Designing a minibinder against a Rhizobium/Agrobacterium lipoprotein

The target is a lipoprotein from the Rhizobium/Agrobacterium group.

Target sequence: MKKMVSSGLVCLLSLTACSTSSEAPKPAASPAIEEAFFDYTLEVGKARLLQRKCPELAMNFDGLMAELRSRPQLARSQARLSADSIDKGRLADAIDRFEKQNGLYRADKSAYCAFGKKQIAAKTRTGRLLQLRSK

Starting binder: MTKEEAKLMKKIIKIFIQIRLKEIKNEDEEEEEELEELLEELEKSEGDPETVYQLMDKAMDYFFTF

Predicted complex (target, then binder):
Amino acid sequence: MKKMVSSGLVCLLSLTACSTSSEAPKPAASPAIEEAFFDYTLEVGKARLLQRKCPELAMNFDGLMAELRSRPQLARSQARLSADSIDKGRLADAIDRFEKQNGLYRADKSAYCAFGKKQIAAKTRTGRLLQLRSK
Amino acid sequence: MTKEEAKLMKKIIKIFIQIRLKEIKNEDEEEEEELEELLEELEKSEGDPETVYQLMDKAMDYFFTF
Repeated sequence: MKKMVSSGLVCLLSLTACSTSSEAPKPAASPAIEEAFFDYTLEVGKARLLQRKCPELAMNFDGLMAELRSRPQLARSQARLSADSIDKGRLADAIDRFEKQNGLYRADKSAYCAFGKKQIAAKTRTGRLLQLRSK
Repeated sequence: MTKEEAKLMKKIIKIFIQIRLKEIKNEDEEEEEELEELLEELEKSEGDPETVYQLMDKAMDYFFTF
């Protein structure tokens, strides 16, 4: 039998619970919830970048809802979500990397449009948040 | 969508607009005013699905832009 496992686990669990209940600050979402919310927000940001750059694209509300439904932990923790739940610098860096990794940095409108239409046609995570703008 | 889903989406849209406001603070007074008016409109809405759909159409052009 392993002696250290039971002693260490009990101590750690007790300290964590006590610390959390005594502070009473504005409740923050857990790291797992914040990461799920960041993942959703990042995909929206990628789609928004393409939509801003290409007038032929529009945001797809039904797509935004479907992606939100695929993350039910966000609904369960919505009271803890706020604008402060998103690290803006991390978000900006991730969108910049997306732009560069896809050859879009300093590209013209036609490159953004072609890329966005390809995402829609391929039903990628970003493409599901976009649609062609109605005429 | 359900009423519960509409309330969640309303909150998410509100958060995204608040992120945009933080991006442009003191940089674009006209856009700040437009965003604040949109936030007020969202707060006044009942959060029913039809109203959220209509506000969403308007709000999507105002999301953060990094």

All structures and outcomes here are computed, not measured.

The first design carries K7Q and K22R in the binder's first helix, and the pair has no predicted effect on binding. Q7 picks up a contact with the target's Q78, while R22 gives up the salt bridge to target D84 and only brushes K88. Gain and loss may cancel. The starting binder remains the template, the best design so far.

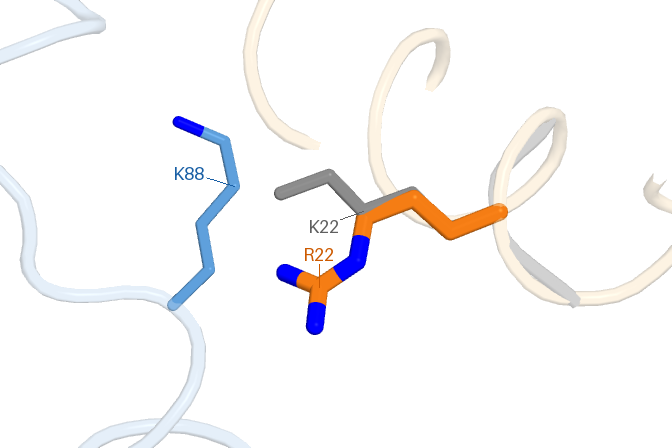
K22R near target K88, with the old side chain gray, the new one orange and target residues blue. In every panel, a dashed line is a polar contact in that particular model; the text follows the consensus of the predictions, so the two can differ.

With F64W and T65Y in the binder's tail, the design is predicted to perform on a par with the template, which stays. The binder moves, and position 64 leaves the target's T41, G45 and L91 for M59 and Q51. Y65 trades a hydrogen bond to target R52 for one to R133, so the tail seems able to settle in more than one place.

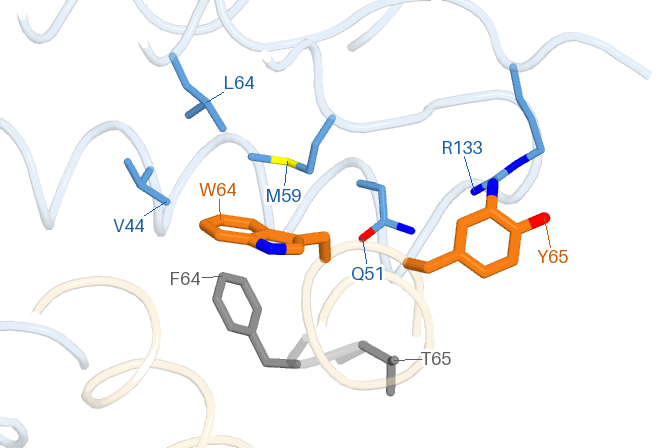
F64W and T65Y with target V44, Q51, M59, L64 and R133.

Combining K11L and Q18E in the first helix is detrimental to predicted binding. Leucine lies against the target's F37, L81 and S82 but cannot make lysine's hydrogen bonds to the backbone of Q78 and L81. A new salt bridge from E18 to target K88 apparently does not make up the difference.

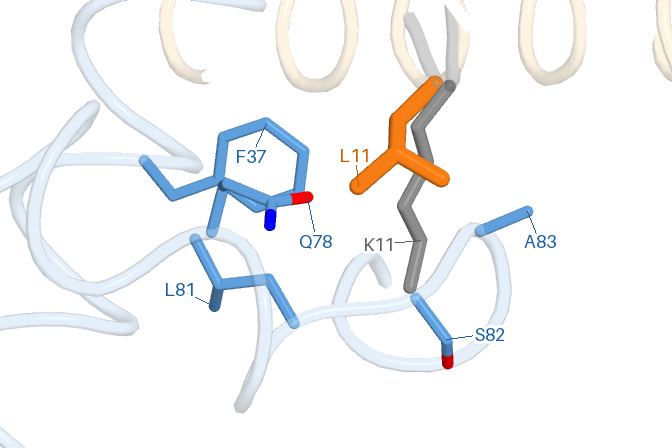
K11L among target F37, Q78, L81, S82 and A83.

For the K11Y and K22V variant, the expected strength of binding shrinks sharply. Y11 still touches target Q78 and L81 but without the hydrogen bonds, and V22 cannot form the salt bridge to D84. The binder docks differently altogether, perhaps because both polar anchors go at once.

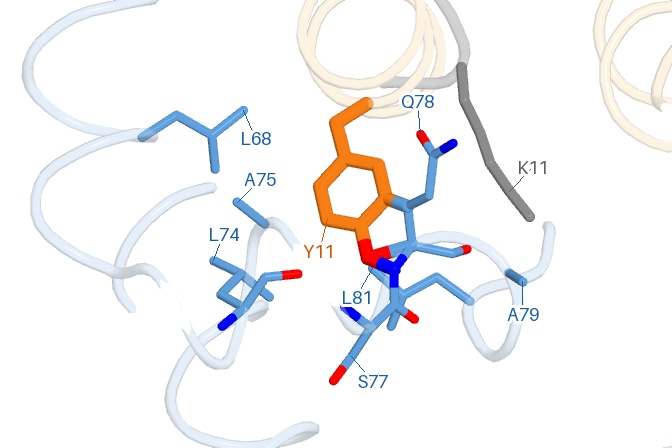
K11Y near target L74, Q78 and L81.

The binder is next changed by I12V in the first helix and D61G in the third, and predicted binding is enhanced. In a shifted arrangement, the smaller valine keeps target F37 and adds Y40, while position 61 loses its backbone hydrogen bond to R48. Trimming side chains may let the helices seat better, though neither replacement can be credited alone. This design becomes the template.

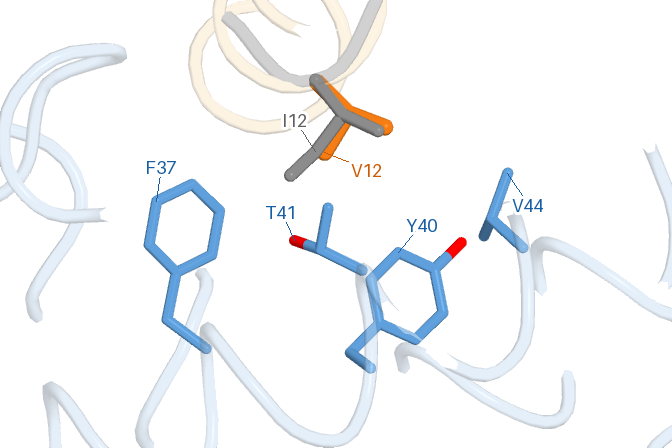
I12V beside target F37, Y40, T41 and V44.

E5R with F16P, both in the first helix, greatly weakens predicted binding. In the template, E5 forms a salt bridge with target R69, and F16 rests among T41, V44, G45, R48 and L91. The variant cannot be placed reliably, so its contacts are unknown. Arginine could repel R69, and proline is likely to disrupt the helix.

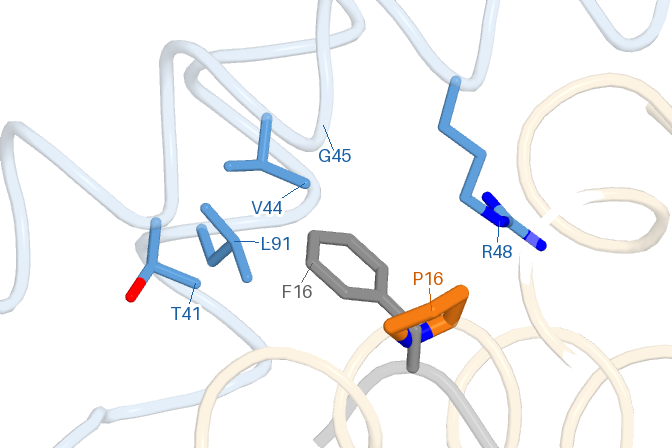
F16P, laid onto the template's position, with target T41, V44, G45, R48 and L91.

The E5G and F16Y form is predicted to perform worse than the template. Glycine loses the salt bridge to target R69 and may loosen the helix. Y16 keeps most of phenylalanine's neighbors and hydrogen bonds to the target backbone at T41 and G45, but the binder's V12 and I15 both lose hold of target F37.

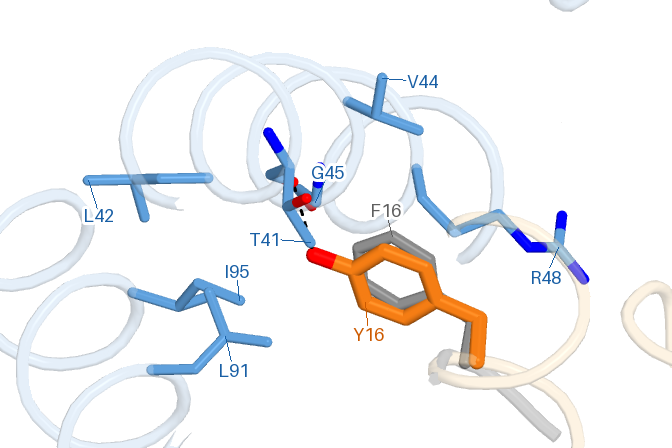
F16Y near target T41, V44, G45 and L91.

Pairing E5F with F64D is detrimental to modelled binding. F5 lies along the target's L68, R69 and A75, with no salt bridge. The template's F64 leans on target R48 and M59, whereas aspartate finds no lasting partner. Losing that ring may outweigh anything the new one offers.

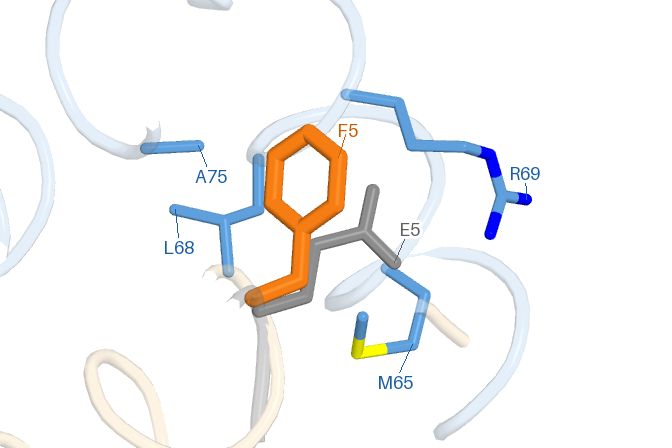
E5F with target M65, L68, R69 and A75.

With E4N and K11A in the first helix, predicted binding strength falls. N4 hydrogen bonds to the target backbone at L74 and S77, but A11 cannot replace lysine's bonds to Q78 and L81. The binder's K7 and L8 also let go of Q78, which suggests that K11 helps hold this stretch in place.

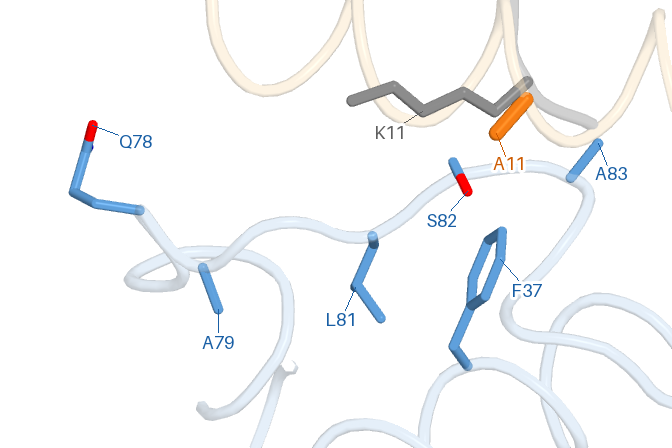
K11A near target F37, Q78, L81 and S82.

The replacements E5K and F64D bring a large predicted impairment. D64 now forms a salt bridge with target R52, but K5 puts a positive charge beside R69. This design differs from the E5F and F64D one only at position 5 and fares worse, so repulsion is a plausible added cost.

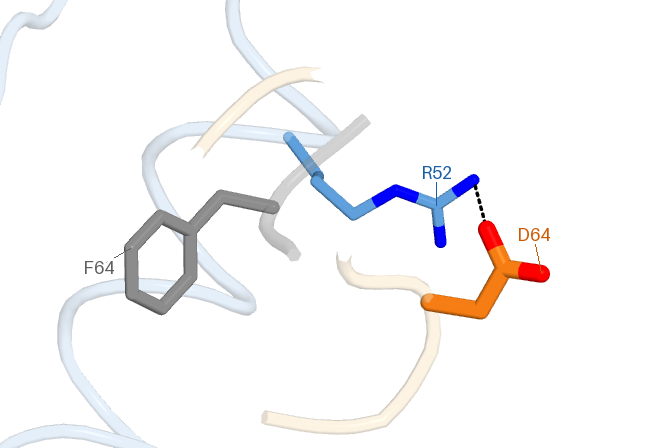
F64D beside target R52.

M1V and F64H, at opposite ends of the binder, weaken predicted binding. V1 touches the target's F61 and M65 just as methionine does. H64 drops the contacts with R48, M59 and Q51, and the binder's E23 and F63 lose R48 too, making the more polar ring the likelier cause.

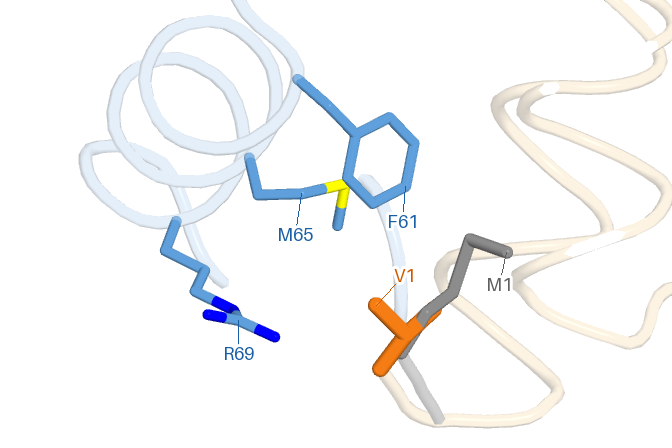
M1V with target F61, M65 and R69.

The form with F16I and, in the third helix, F63W is predicted to perform far worse than the template. I16 makes none of phenylalanine's contacts, while W63 moves from target R48 onto T41 and V44. The larger ring may intrude where F16 sat, and the displaced binder also loses E5's contact with target R69.

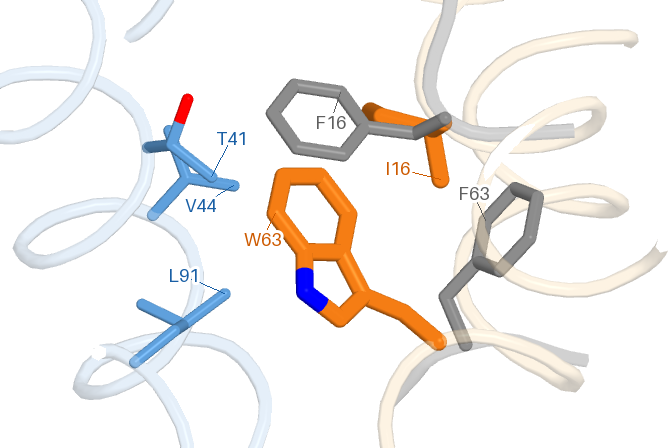
F16I and F63W near target T41, V44 and L91.

E5W together with M60I in the third helix is beneficial for predicted binding. Tryptophan gives up the salt bridge but spreads over the target's M65, R69 and A75. Position 60 moves from target M59 to V44 and R48, and the binder's I15 gains L81 and S82. Better nonpolar coverage may explain the gain, though the two replacements are not separated. This design is the new template.

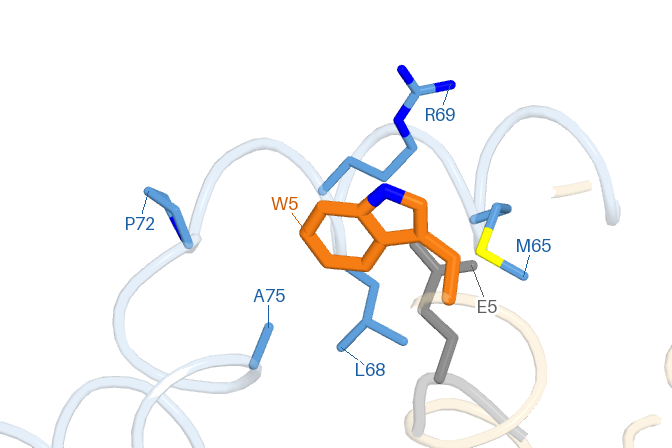
E5W with target M65, L68, R69, P72 and A75.

For the W5E and I19D variant, expected binding strength drops steeply. E5 restores the salt bridge to target R69. D19 pairs with R48 but abandons isoleucine's contacts with A83 and I86, and the binder's V12 and I15 come off target F37. Since earlier templates tolerate E5, a charge at position 19 is the stronger suspect.

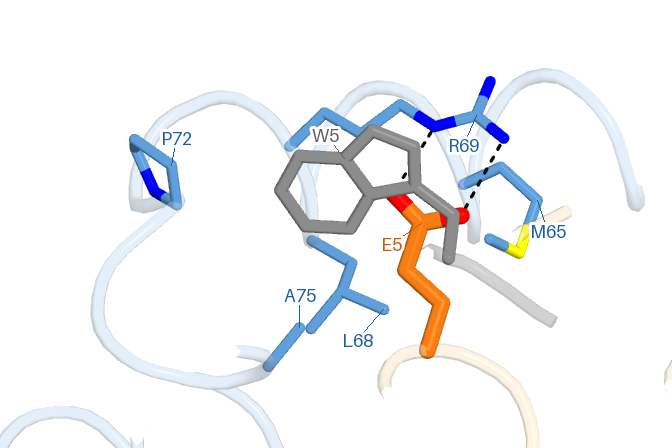
W5E with target M65, L68, R69, P72 and A75.

Changing the third helix by G61F and F63L severely impairs predicted binding. The binder's new F61 finds nothing to hold. F63 had lain against target T41, K88 and L91, whereas L63 makes only a backbone hydrogen bond to R48. Leucine may fill that surface poorly, or the added bulk at 61 may unseat the helix.

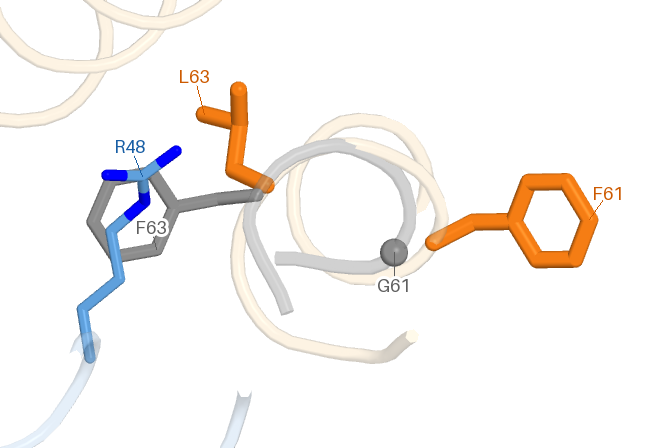
F63L and G61F near target R48.

K7Y with Y53W, the latter in the third helix, greatly weakens modelled binding. Y7 keeps the contact with target Q78. W53 stays on target F61 and adds M65 but loses tyrosine's hydrogen bond to D62. The binder's W5 loses M65 and its I15 slips off L81 and S82, so the bigger ring may push the first helix aside.

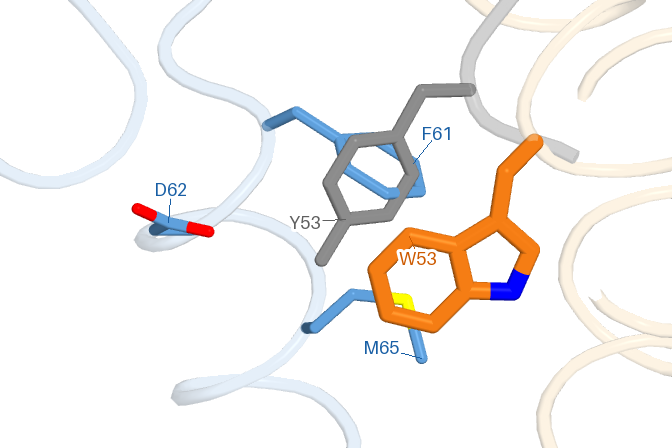
Y53W with target F61, D62 and M65.

The W5D and K7E form is predicted to perform about as well as the template, which is kept. D5 touches target M65 and forms a salt bridge with R69, while E7 lets go of Q78. Charge pairing can apparently stand in for tryptophan's broad surface, and position 7 seems to matter little.

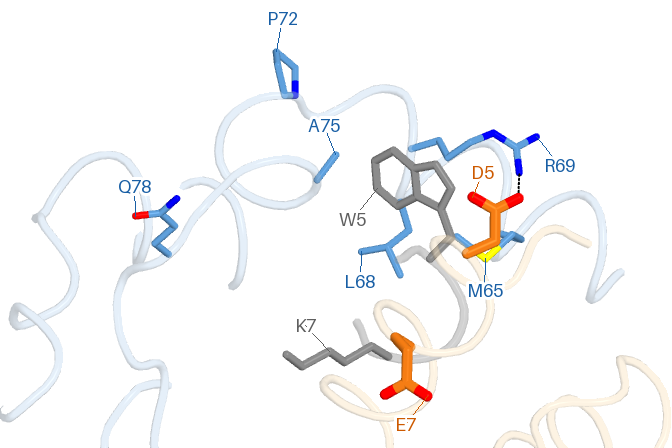
W5D and K7E near target M65, R69, A75 and Q78.

K11Y combined with F66H, at the tip of the tail, is strongly detrimental to predicted binding. Here Y11 hydrogen bonds to target Q78 and the L81 backbone, so its own contacts do not explain the loss. F66 had nestled among target R48, L49 and I95 with a backbone hydrogen bond to R52. H66 merely grazes R52, suggesting that the tail has lost an anchor.

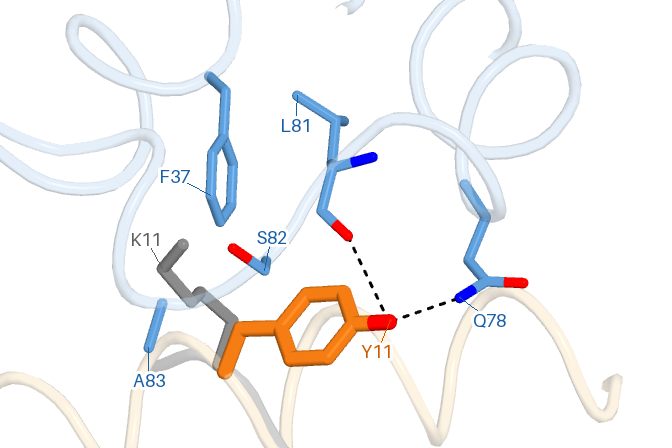
K11Y among target F37, Q78, L81, S82 and A83.

The best design carries E5W, I12V, M60I and D61G, and is predicted to bind far better than the starting binder.

Final binder: MTKEWAKLMKKVIKIFIQIRLKEIKNEDEEEEEELEELLEELEKSEGDPETVYQLMDKAIGYFFTF

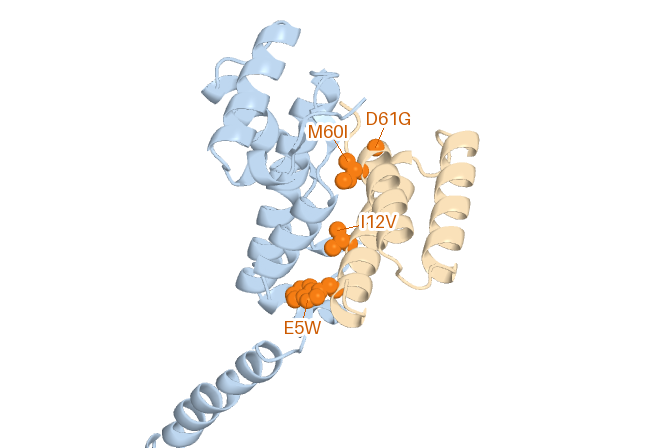
The final complex, with the target pale blue, the binder pale orange and the replaced side chains as orange spheres.

Because the replacements come in pairs, preferences at single positions are inferences. The predictions favor a nonpolar face on the binder's first helix: L8 and M9 around target L68, V12 and I15 on F37, F16 on T41, and I19 on A83 and I86. They favor lysine at 11, bonded to the target backbone at Q78 and L81, as every design replacing it does worse. Position 5 accepts tryptophan or an acid beside target R69, while designs with a positive charge there fare badly.

In the binder's third helix and tail, the predictions favor Y53 against target F61 and D62, isoleucine at 60 against V44 and R48, and glycine at 61. Phenylalanines at 63, 64 and 66 cover the target surface around T41, R48, L91 and I95, with tryptophan also tolerated at 64 in one pairing. They argue against replacing F16 or F63, and against polar side chains at 19, 64 or 66, even when a new salt bridge forms.